Q: The target is a CopY family transcriptional regulator from unclassified Acidobacteriota, possibly just one domain of it: MLTGLWGARWRRAGDPLDGTLGSLERAVMAVVWEQPEVTVRDVHARLTRSVAYTTVMTTLDRLYKKGLVQRTRIGRAFVYSAAQTREELEAAVAGGVLRGLLTNGSGAALPILSNLVEAVGRQDGAVDLLNELEKIVRDKRERMERERKDPS

The starting binder is a nanobody, numbered sequentially along its chain rather than by an antibody scheme: QVQLVESGGGVVQAGGSLRLSCAASGSTSGIYLMAWYRQAPGNVRRLVAAINTIINKINYEDSVRGRFTISRDNAENTVSLQMNSLKPEDTAIYYCNVRFDDRETDDVSDSWGQGTQVTVSS

Structure prediction before any mutation:
Amino acid sequence: MLTGLWGARWRRAGDPLDGTLGSLERAVMAVVWEQPEVTVRDVHARLTRSVAYTTVMTTLDRLYKKGLVQRTRIGRAFVYSAAQTREELEAAVAGGVLRGLLTNGSGAALPILSNLVEAVGRQDGAVDLLNELEKIVRDKRERMERERKDPS
Amino acid sequence: QVQLVESGGGVVQAGGSLRLSCAASGSTSGIYLMAWYRQAPGNVRRLVAAINTIINKINYEDSVRGRFTISRDNAENTVSLQMNSLKPEDTAIYYCNVRFDDRETDDVSDSWGQGTQVTVSS
Repeated sequence: MLTGLWGARWRRAGDPLDGTLGSLERAVMAVVWEQPEVTVRDVHARLTRSVAYTTVMTTLDRLYKKGLVQRTRIGRAFVYSAAQTREELEAAVAGGVLRGLLTNGSGAALPILSNLVEAVGRQDGAVDLLNELEKIVRDKRERMERERKDPS
Repeated sequence: QVQLVESGGGVVQAGGSLRLSCAASGSTSGIYLMAWYRQAPGNVRRLVAAINTIINKINYEDSVRGRFTISRDNAENTVSLQMNSLKPEDTAIYYCNVRFDDRETDDVSDSWGQGTQVTVSS
């Protein structure tokens, strides 16, 4: 039973963006993902927690500076949209966590990878997903071989 | 407050390679962007390459695409720029830049390195 620190981190809260985005940033992104385009007023009206309009405005500005939303000026207001889907962002964040775990020098890379493969094998459509994983690994190895032979 | 130490600059013949490195220290947990800029004499400082560390997206200036590679090392507190097939036009002072959530100001901020000279002789 894997109940260590990294296991607790993986099962905590169930929000994969926790630790990367603050609580309000996550709430604002949830609203942004629900509509193609939103204004500060749209987001403020839809948040379930009581925050000031200016707090929503500064949160959207920070998300824009971080590259998580895009904006266009229409009249006197900005209209915001997500730079990536929720799924794309969650995958990117998960990839960063995995990279940190695999590269921290602990020697735990093989057990982590083995547990990942086992988890994939427990899903519906597991064989197709495992085939995709094999392709990803093969493509990466081939690129590394080309770079080693021709490092230019 | 994030502090940056650059290394790896120097003089190289056209067609050669250099690897620049930038180590970040201090309050590094909030870093969301790591980048290299360059400034040739008489010109403005321009972006060369950047990694958004939240979404893991890499962007390059068109003139360096395919020749330069930006990467983070295992600790993720160091960003490197591998520069291959160097041209005299790549001669510039290269600056490391990071952007981060600044706990002190409750806003986003950036830090710059001192710059390292890259000179490509024909």

What is the site like?

A: The target offers helical residues, including basic R62, K65 and K66 and nonpolar L89 and A92, alongside loop residues such as T20, L68 and Q84. Every structure and binding outcome here is a computed prediction, with no assay behind it.

At the start, the binder's Y32 and V108 lie against target K65, and its Y32, N52, I54 and D101 gather around target K66. Binder D107 pairs with target K65, while binder N56 and E76 reach target R99.

Q: What does D106→S do, in the binder's CDR3?

A: It is predicted to be tolerated, with little change, so the starting design remains the baseline. Aspartate only grazes target R62, while the serine hydrogen-bonds to it through the backbone. Binder R103 also gains a hydrogen bond to the backbone of target T20, but neither contact brings a net benefit.

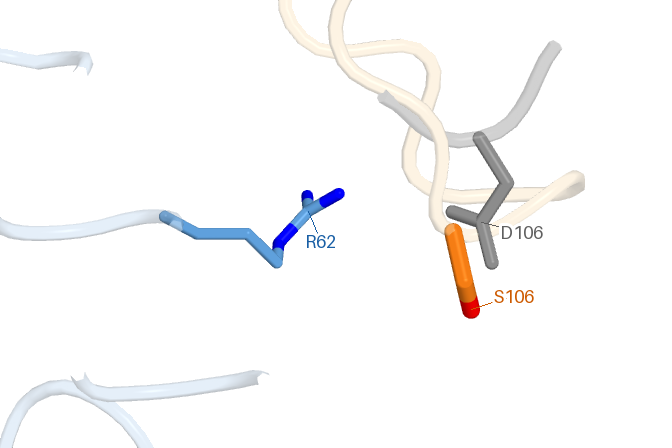
D106→S beside target R62, with the old side chain gray, the new one orange and target residues blue. These views use one predicted model apiece and draw its polar contacts as dashes; the text counts only contacts that most of the models share.

Q: And Y32→D, in CDR1?

A: This candidate is predicted to bind far more weakly. Tyrosine rests against target K65 and K66, and with aspartate the binder has no reliable placement. An acid might seem to suit two lysines, but their long hydrocarbon stems may need a broad surface to lie against.

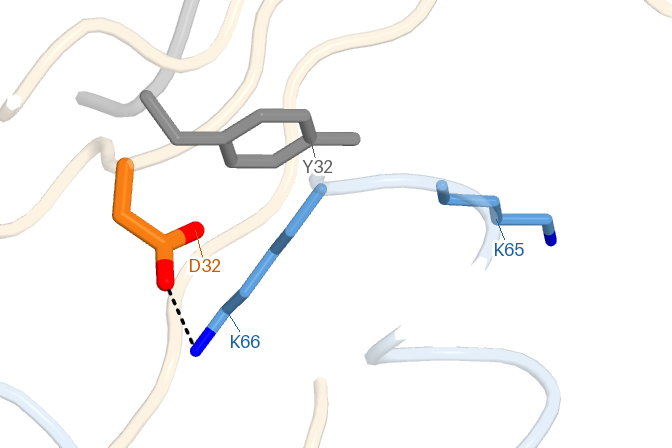
Y32→D with target K65 and K66.

Q: What about Y32→P?

A: Proline is expected to hurt. The binder again lacks a dependable pose. Proline removes the aromatic face that meets target K65 and K66 and restricts the loop's backbone, either of which could be responsible.

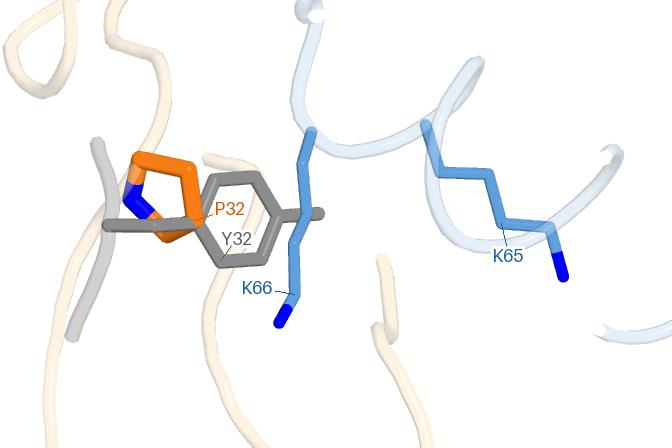
Y32→P with target K65 and K66.

Q: How does I55→V fare in CDR2?

A: Predicted binding is about the same, and the baseline stays. Both side chains touch target Q84, so the extra carbon of isoleucine appears to contribute little.

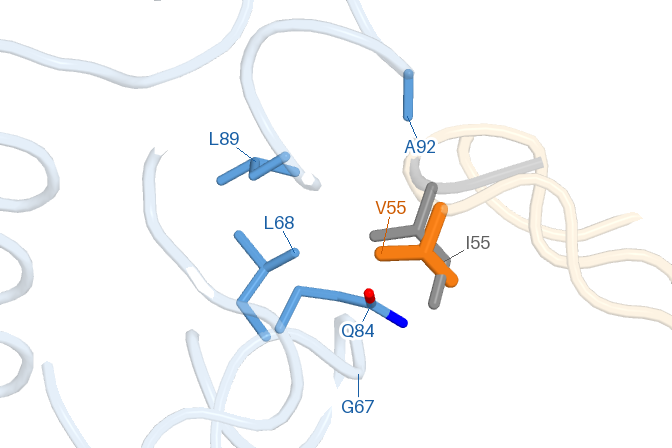
I55→V near target Q84, L89 and A92.

Q: What happens with Y32→R?

A: The mutation is predicted to be roughly neutral and is not kept. The binder adopts a different pose, however, in which arginine forms a salt bridge with target E37 and leans on target I74. This result therefore does not show that arginine can replace tyrosine beside target K65 and K66.

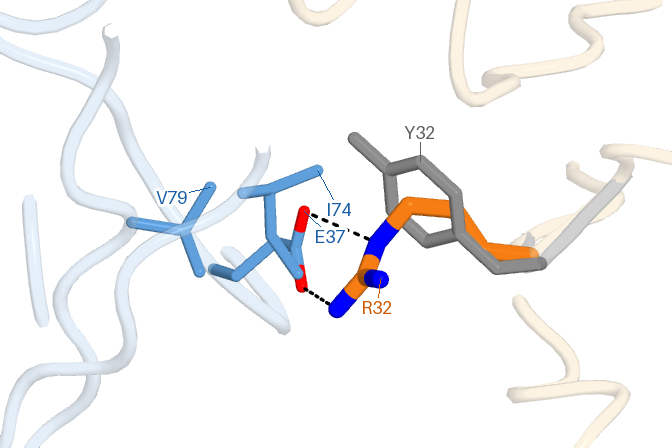
Y32→R with target E37, I74 and V79, the old binder overlaid on the new pose.

Q: What does N52→L do in CDR2?

A: It is predicted to bind more tightly and becomes the baseline. Asparagine hydrogen-bonds to the backbone of target K66, whereas leucine packs against that residue, suggesting that nonpolar contact is worth more here. CDR3 also engages target R62, through a salt bridge from D106 and packing from V108, which may supply part of the gain.

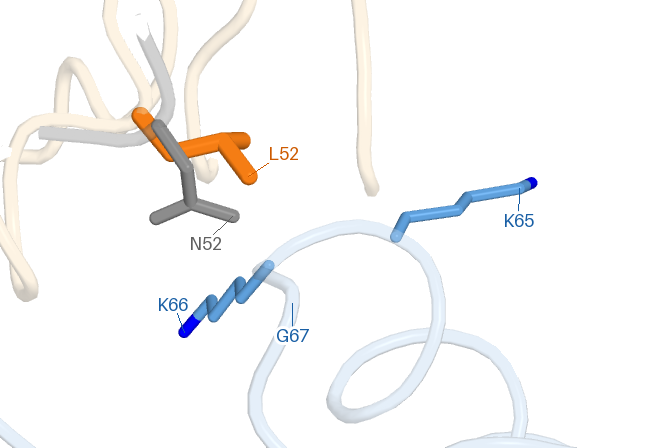
N52→L with target K65, K66 and G67.

Q: From that baseline, what about L52→A?

A: Alanine is predicted to be very damaging. Leucine's contact with target K66 gives way to a complex that cannot be modelled with confidence. A lone methyl group is probably too short to reach the lysine.

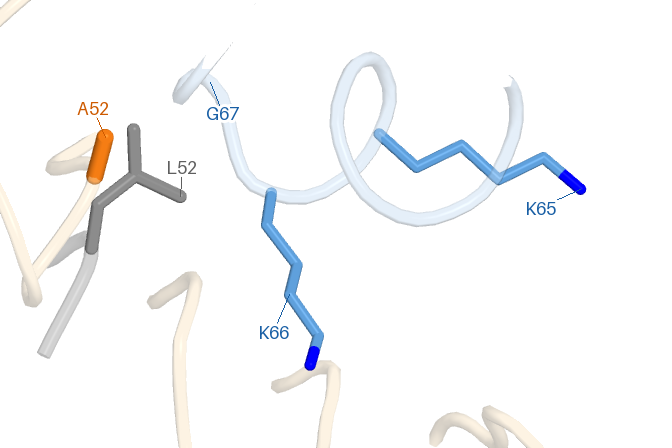
L52→A with target K65, K66 and G67.

Q: And Y32→M?

A: It is expected to hurt badly. No trustworthy pose emerges once the tyrosine against target K65 and K66 is replaced. Methionine is sizeable and nonpolar, but its flexible chain may be a poor substitute for a flat, rigid ring.

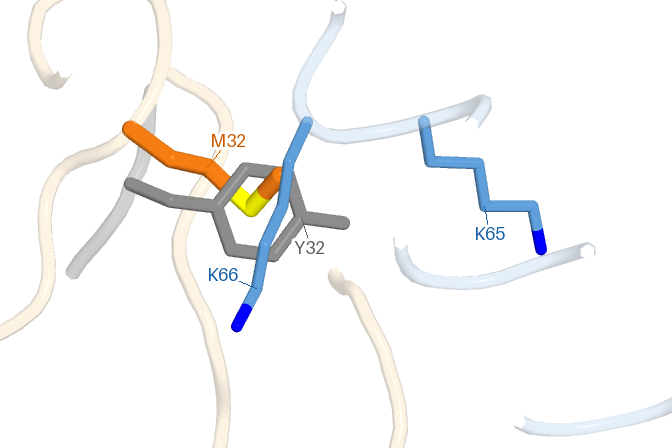
Y32→M with target K65 and K66.

Q: How does I54→P turn out in CDR2?

A: Much weaker binding is predicted. In the baseline, isoleucine touches both T20 and K66 of the target, and with proline the binder's position becomes uncertain. Lost packing or a distorted CDR2 could explain it, and this candidate cannot separate the two.

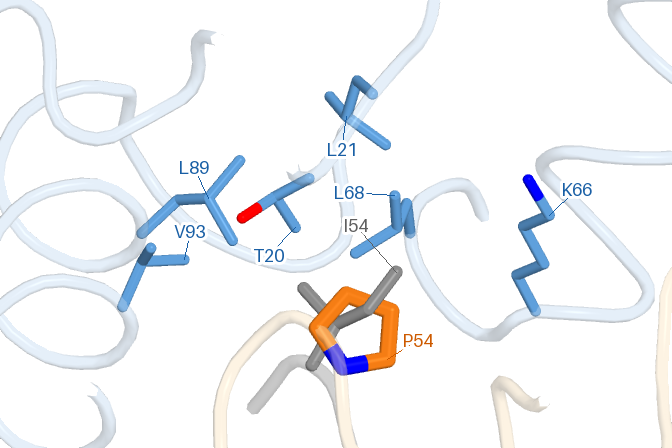
I54→P among target T20, L21, K66 and L68.

Q: What does Y32→R do now that the binder carries L52?

A: Here it is predicted to be highly damaging. Arginine again leaves target K65 and K66 for E37 and I74, in a different pose. A positive charge plausibly sits poorly beside two lysines, and the alternative arrangement may match the starting design yet fall well short of the improved baseline.

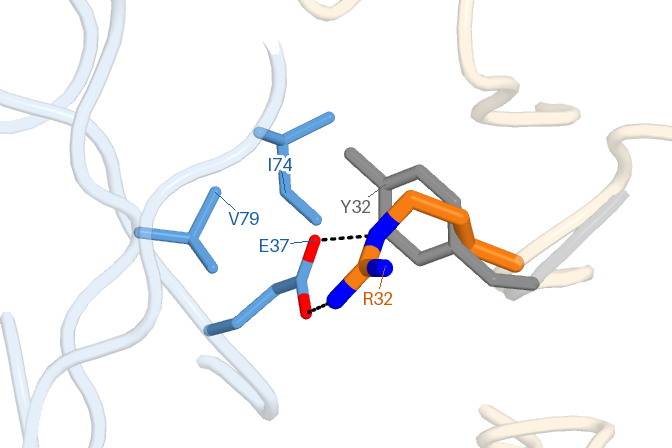
Y32→R with target E37, I74 and V79, the old binder superimposed on the new pose.

Q: What about L52→I?

A: This candidate is expected to bind much more weakly. Where leucine sits against target K66, isoleucine yields no convincing pose. The two are isomers, so shape is the likely issue: isoleucine branches right next to the backbone, while leucine and the original asparagine branch one carbon farther out.

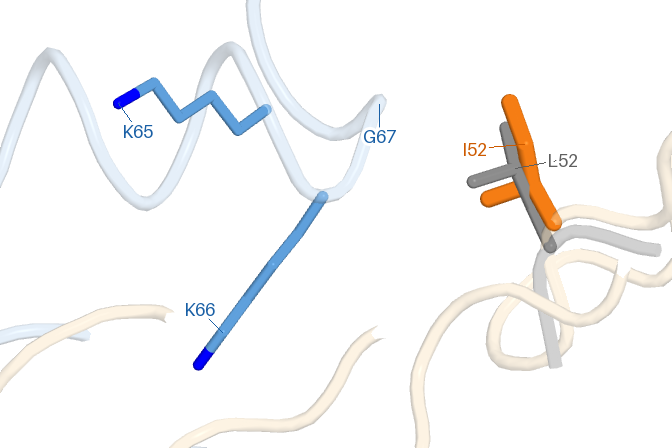
L52→I with target K65, K66 and G67.

Q: And I55→M?

A: Methionine is predicted to be advantageous and joins L52 in the baseline. It keeps the contact with target Q84 and extends to target L89 and A92, while binder I54 picks up target L68. A longer, unbranched chain seems to reach a nonpolar patch that isoleucine and valine both miss.

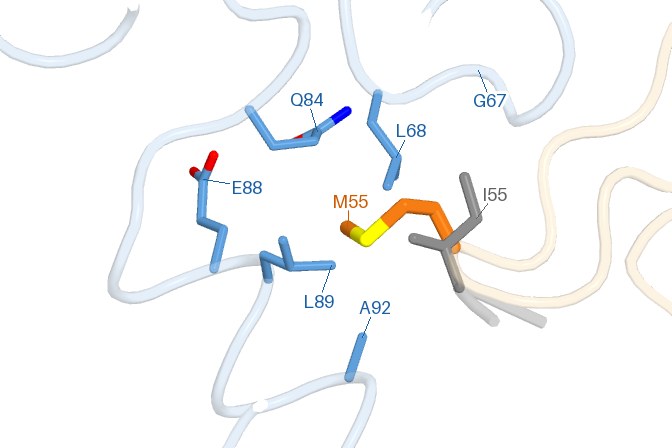
I55→M with target L68, Q84, E88, L89 and A92.

Q: With M55 in place, how does Y32→M fare?

A: It is predicted to weaken binding sharply. Tyrosine touches only target K66 in this baseline, whereas methionine touches K65 as well, and binder D101 gains packing against target K66. These contacts do not explain the loss, though it fits a preference for an aromatic ring.

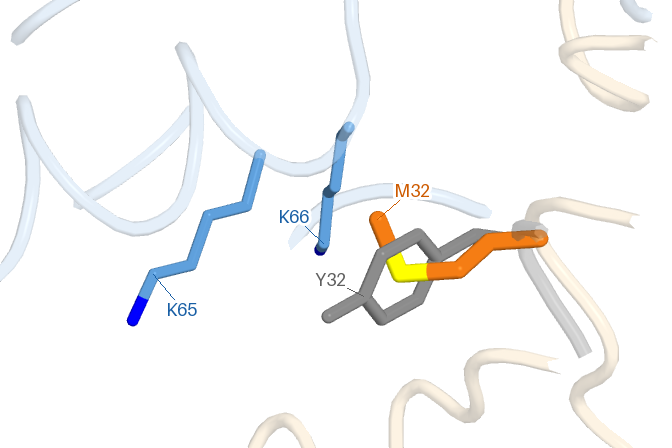
Y32→M in the M55 binder, with target K65 and K66.

Q: What does V108→L do in CDR3?

A: It is expected to help, and the baseline now carries L52, M55 and L108. Valine reaches only target R62 at this stage, while leucine spans R62 and K65. Binder D101 also settles against target K66. The added length probably lets leucine cover the hydrocarbon stems of two basic residues at once.

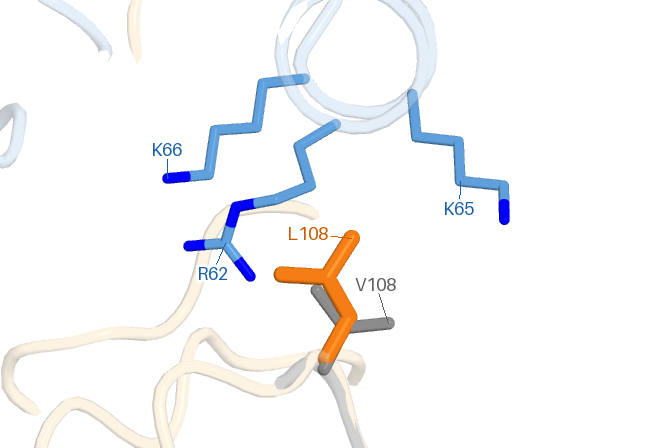
V108→L with target R62, K65 and K66.

Q: What happens with L52→I on this baseline?

A: The mutation is predicted to be severely damaging. Isoleucine contacts target G67 instead of K66, and binder M55 loses a contact with target E88. Branching near the backbone may steer the side chain away from the lysine and disturb the neighbouring part of CDR2.

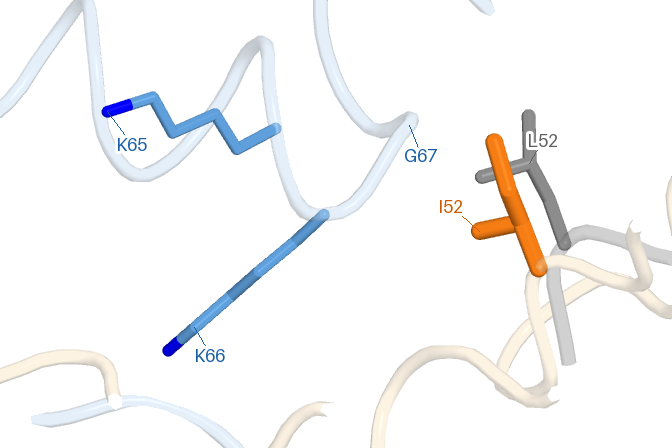
L52→I in the M55 and L108 binder, with target K65, K66 and G67.

Q: And Y32→F?

A: Phenylalanine is predicted to be tolerated, with no clear gain, so tyrosine stays. Both rings lie against target K65 and K66. Elsewhere, binder D107 gains a salt bridge with target R62, and binder D101 stops packing against target K66. The ring appears to matter much more than its hydroxyl.

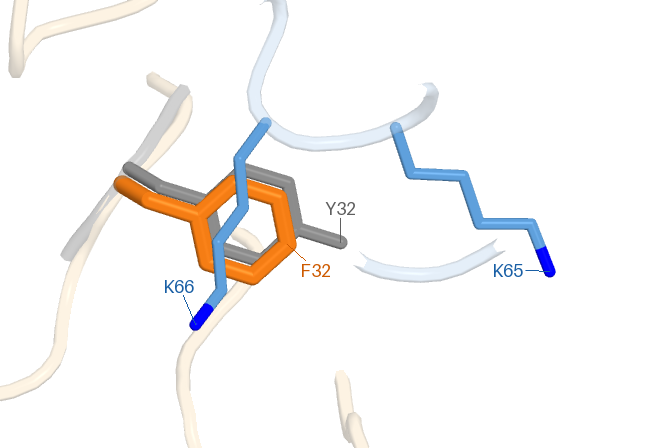
Y32→F with target K65 and K66.

Q: What about D106→R?

A: Predicted binding hardly moves, and the baseline is unchanged. The salt bridge with target R62 disappears, but the backbone hydrogen bond to it survives. Since serine is also tolerated in the starting design, this side chain and its charge seem to count for little.

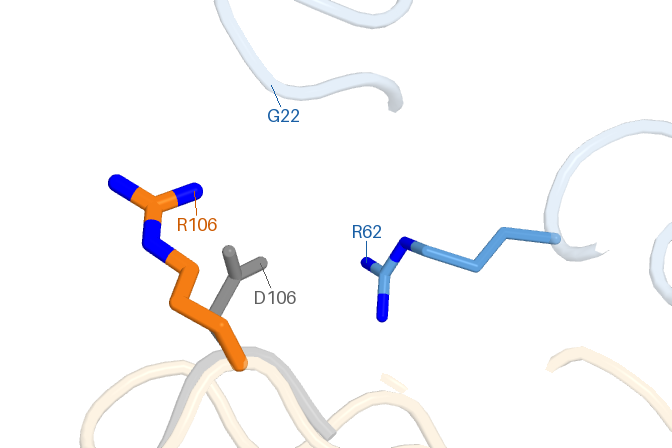
D106→R with target G22 and R62.

Q: How does D101→N fare in CDR3?

A: It is predicted to bind more weakly, so aspartate is retained. Aspartate forms salt bridges with target R62 and K66 and packs against the lysine, while asparagine keeps only a hydrogen bond to R62. The mutation removes a like-charge pairing with target E25, and binder R72 no longer sits near target R99, but that relief apparently cannot offset the lost attraction. With side chains so similar in shape, charge is the likely cause.

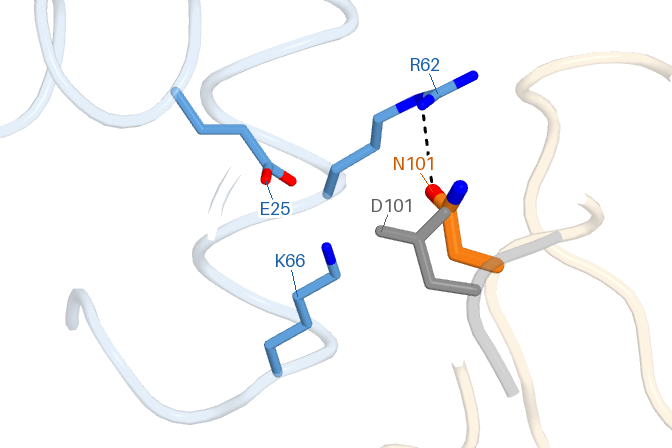
D101→N with target E25, R62 and K66.

Q: Which design comes out best overall?

A: The one combining N52→L, I55→M and V108→L. It is predicted to bind far more tightly than the starting design, although its modelled interface is only moderately confident.

Its sequence is: QVQLVESGGGVVQAGGSLRLSCAASGSTSGIYLMAWYRQAPGNVRRLVAAILTIMNKINYEDSVRGRFTISRDNAENTVSLQMNSLKPEDTAIYYCNVRFDDRETDDLSDSWGQGTQVTVSS

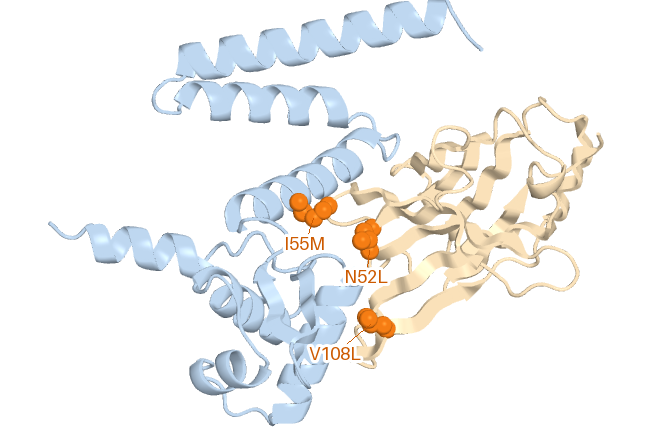
The whole final complex, with the target pale blue, the binder pale orange and the side chains that differ from the start as orange spheres.

Q: What does this target want from a binder?

A: The predictions favor nonpolar side chains of the right shape laid against the target's basic cluster of R62, K65 and K66. On the binder, that means tyrosine or phenylalanine at 32, leucine at 52 and leucine at 108. They also favor keeping isoleucine at 54, against target T20, K66 and L68, and a long methionine at 55 that reaches target L89 and A92.

Charge appears useful in specific places. Binder D101 is favored for pairing with target R62 and K66, whereas binder position 106 accepts acidic, neutral or basic side chains.

The predictions argue against the non-aromatic replacements tried at 32, alanine or isoleucine at 52, proline at 54, and removing the charge at 101. They also caution against trusting a substitution because it looks conservative or adds contacts.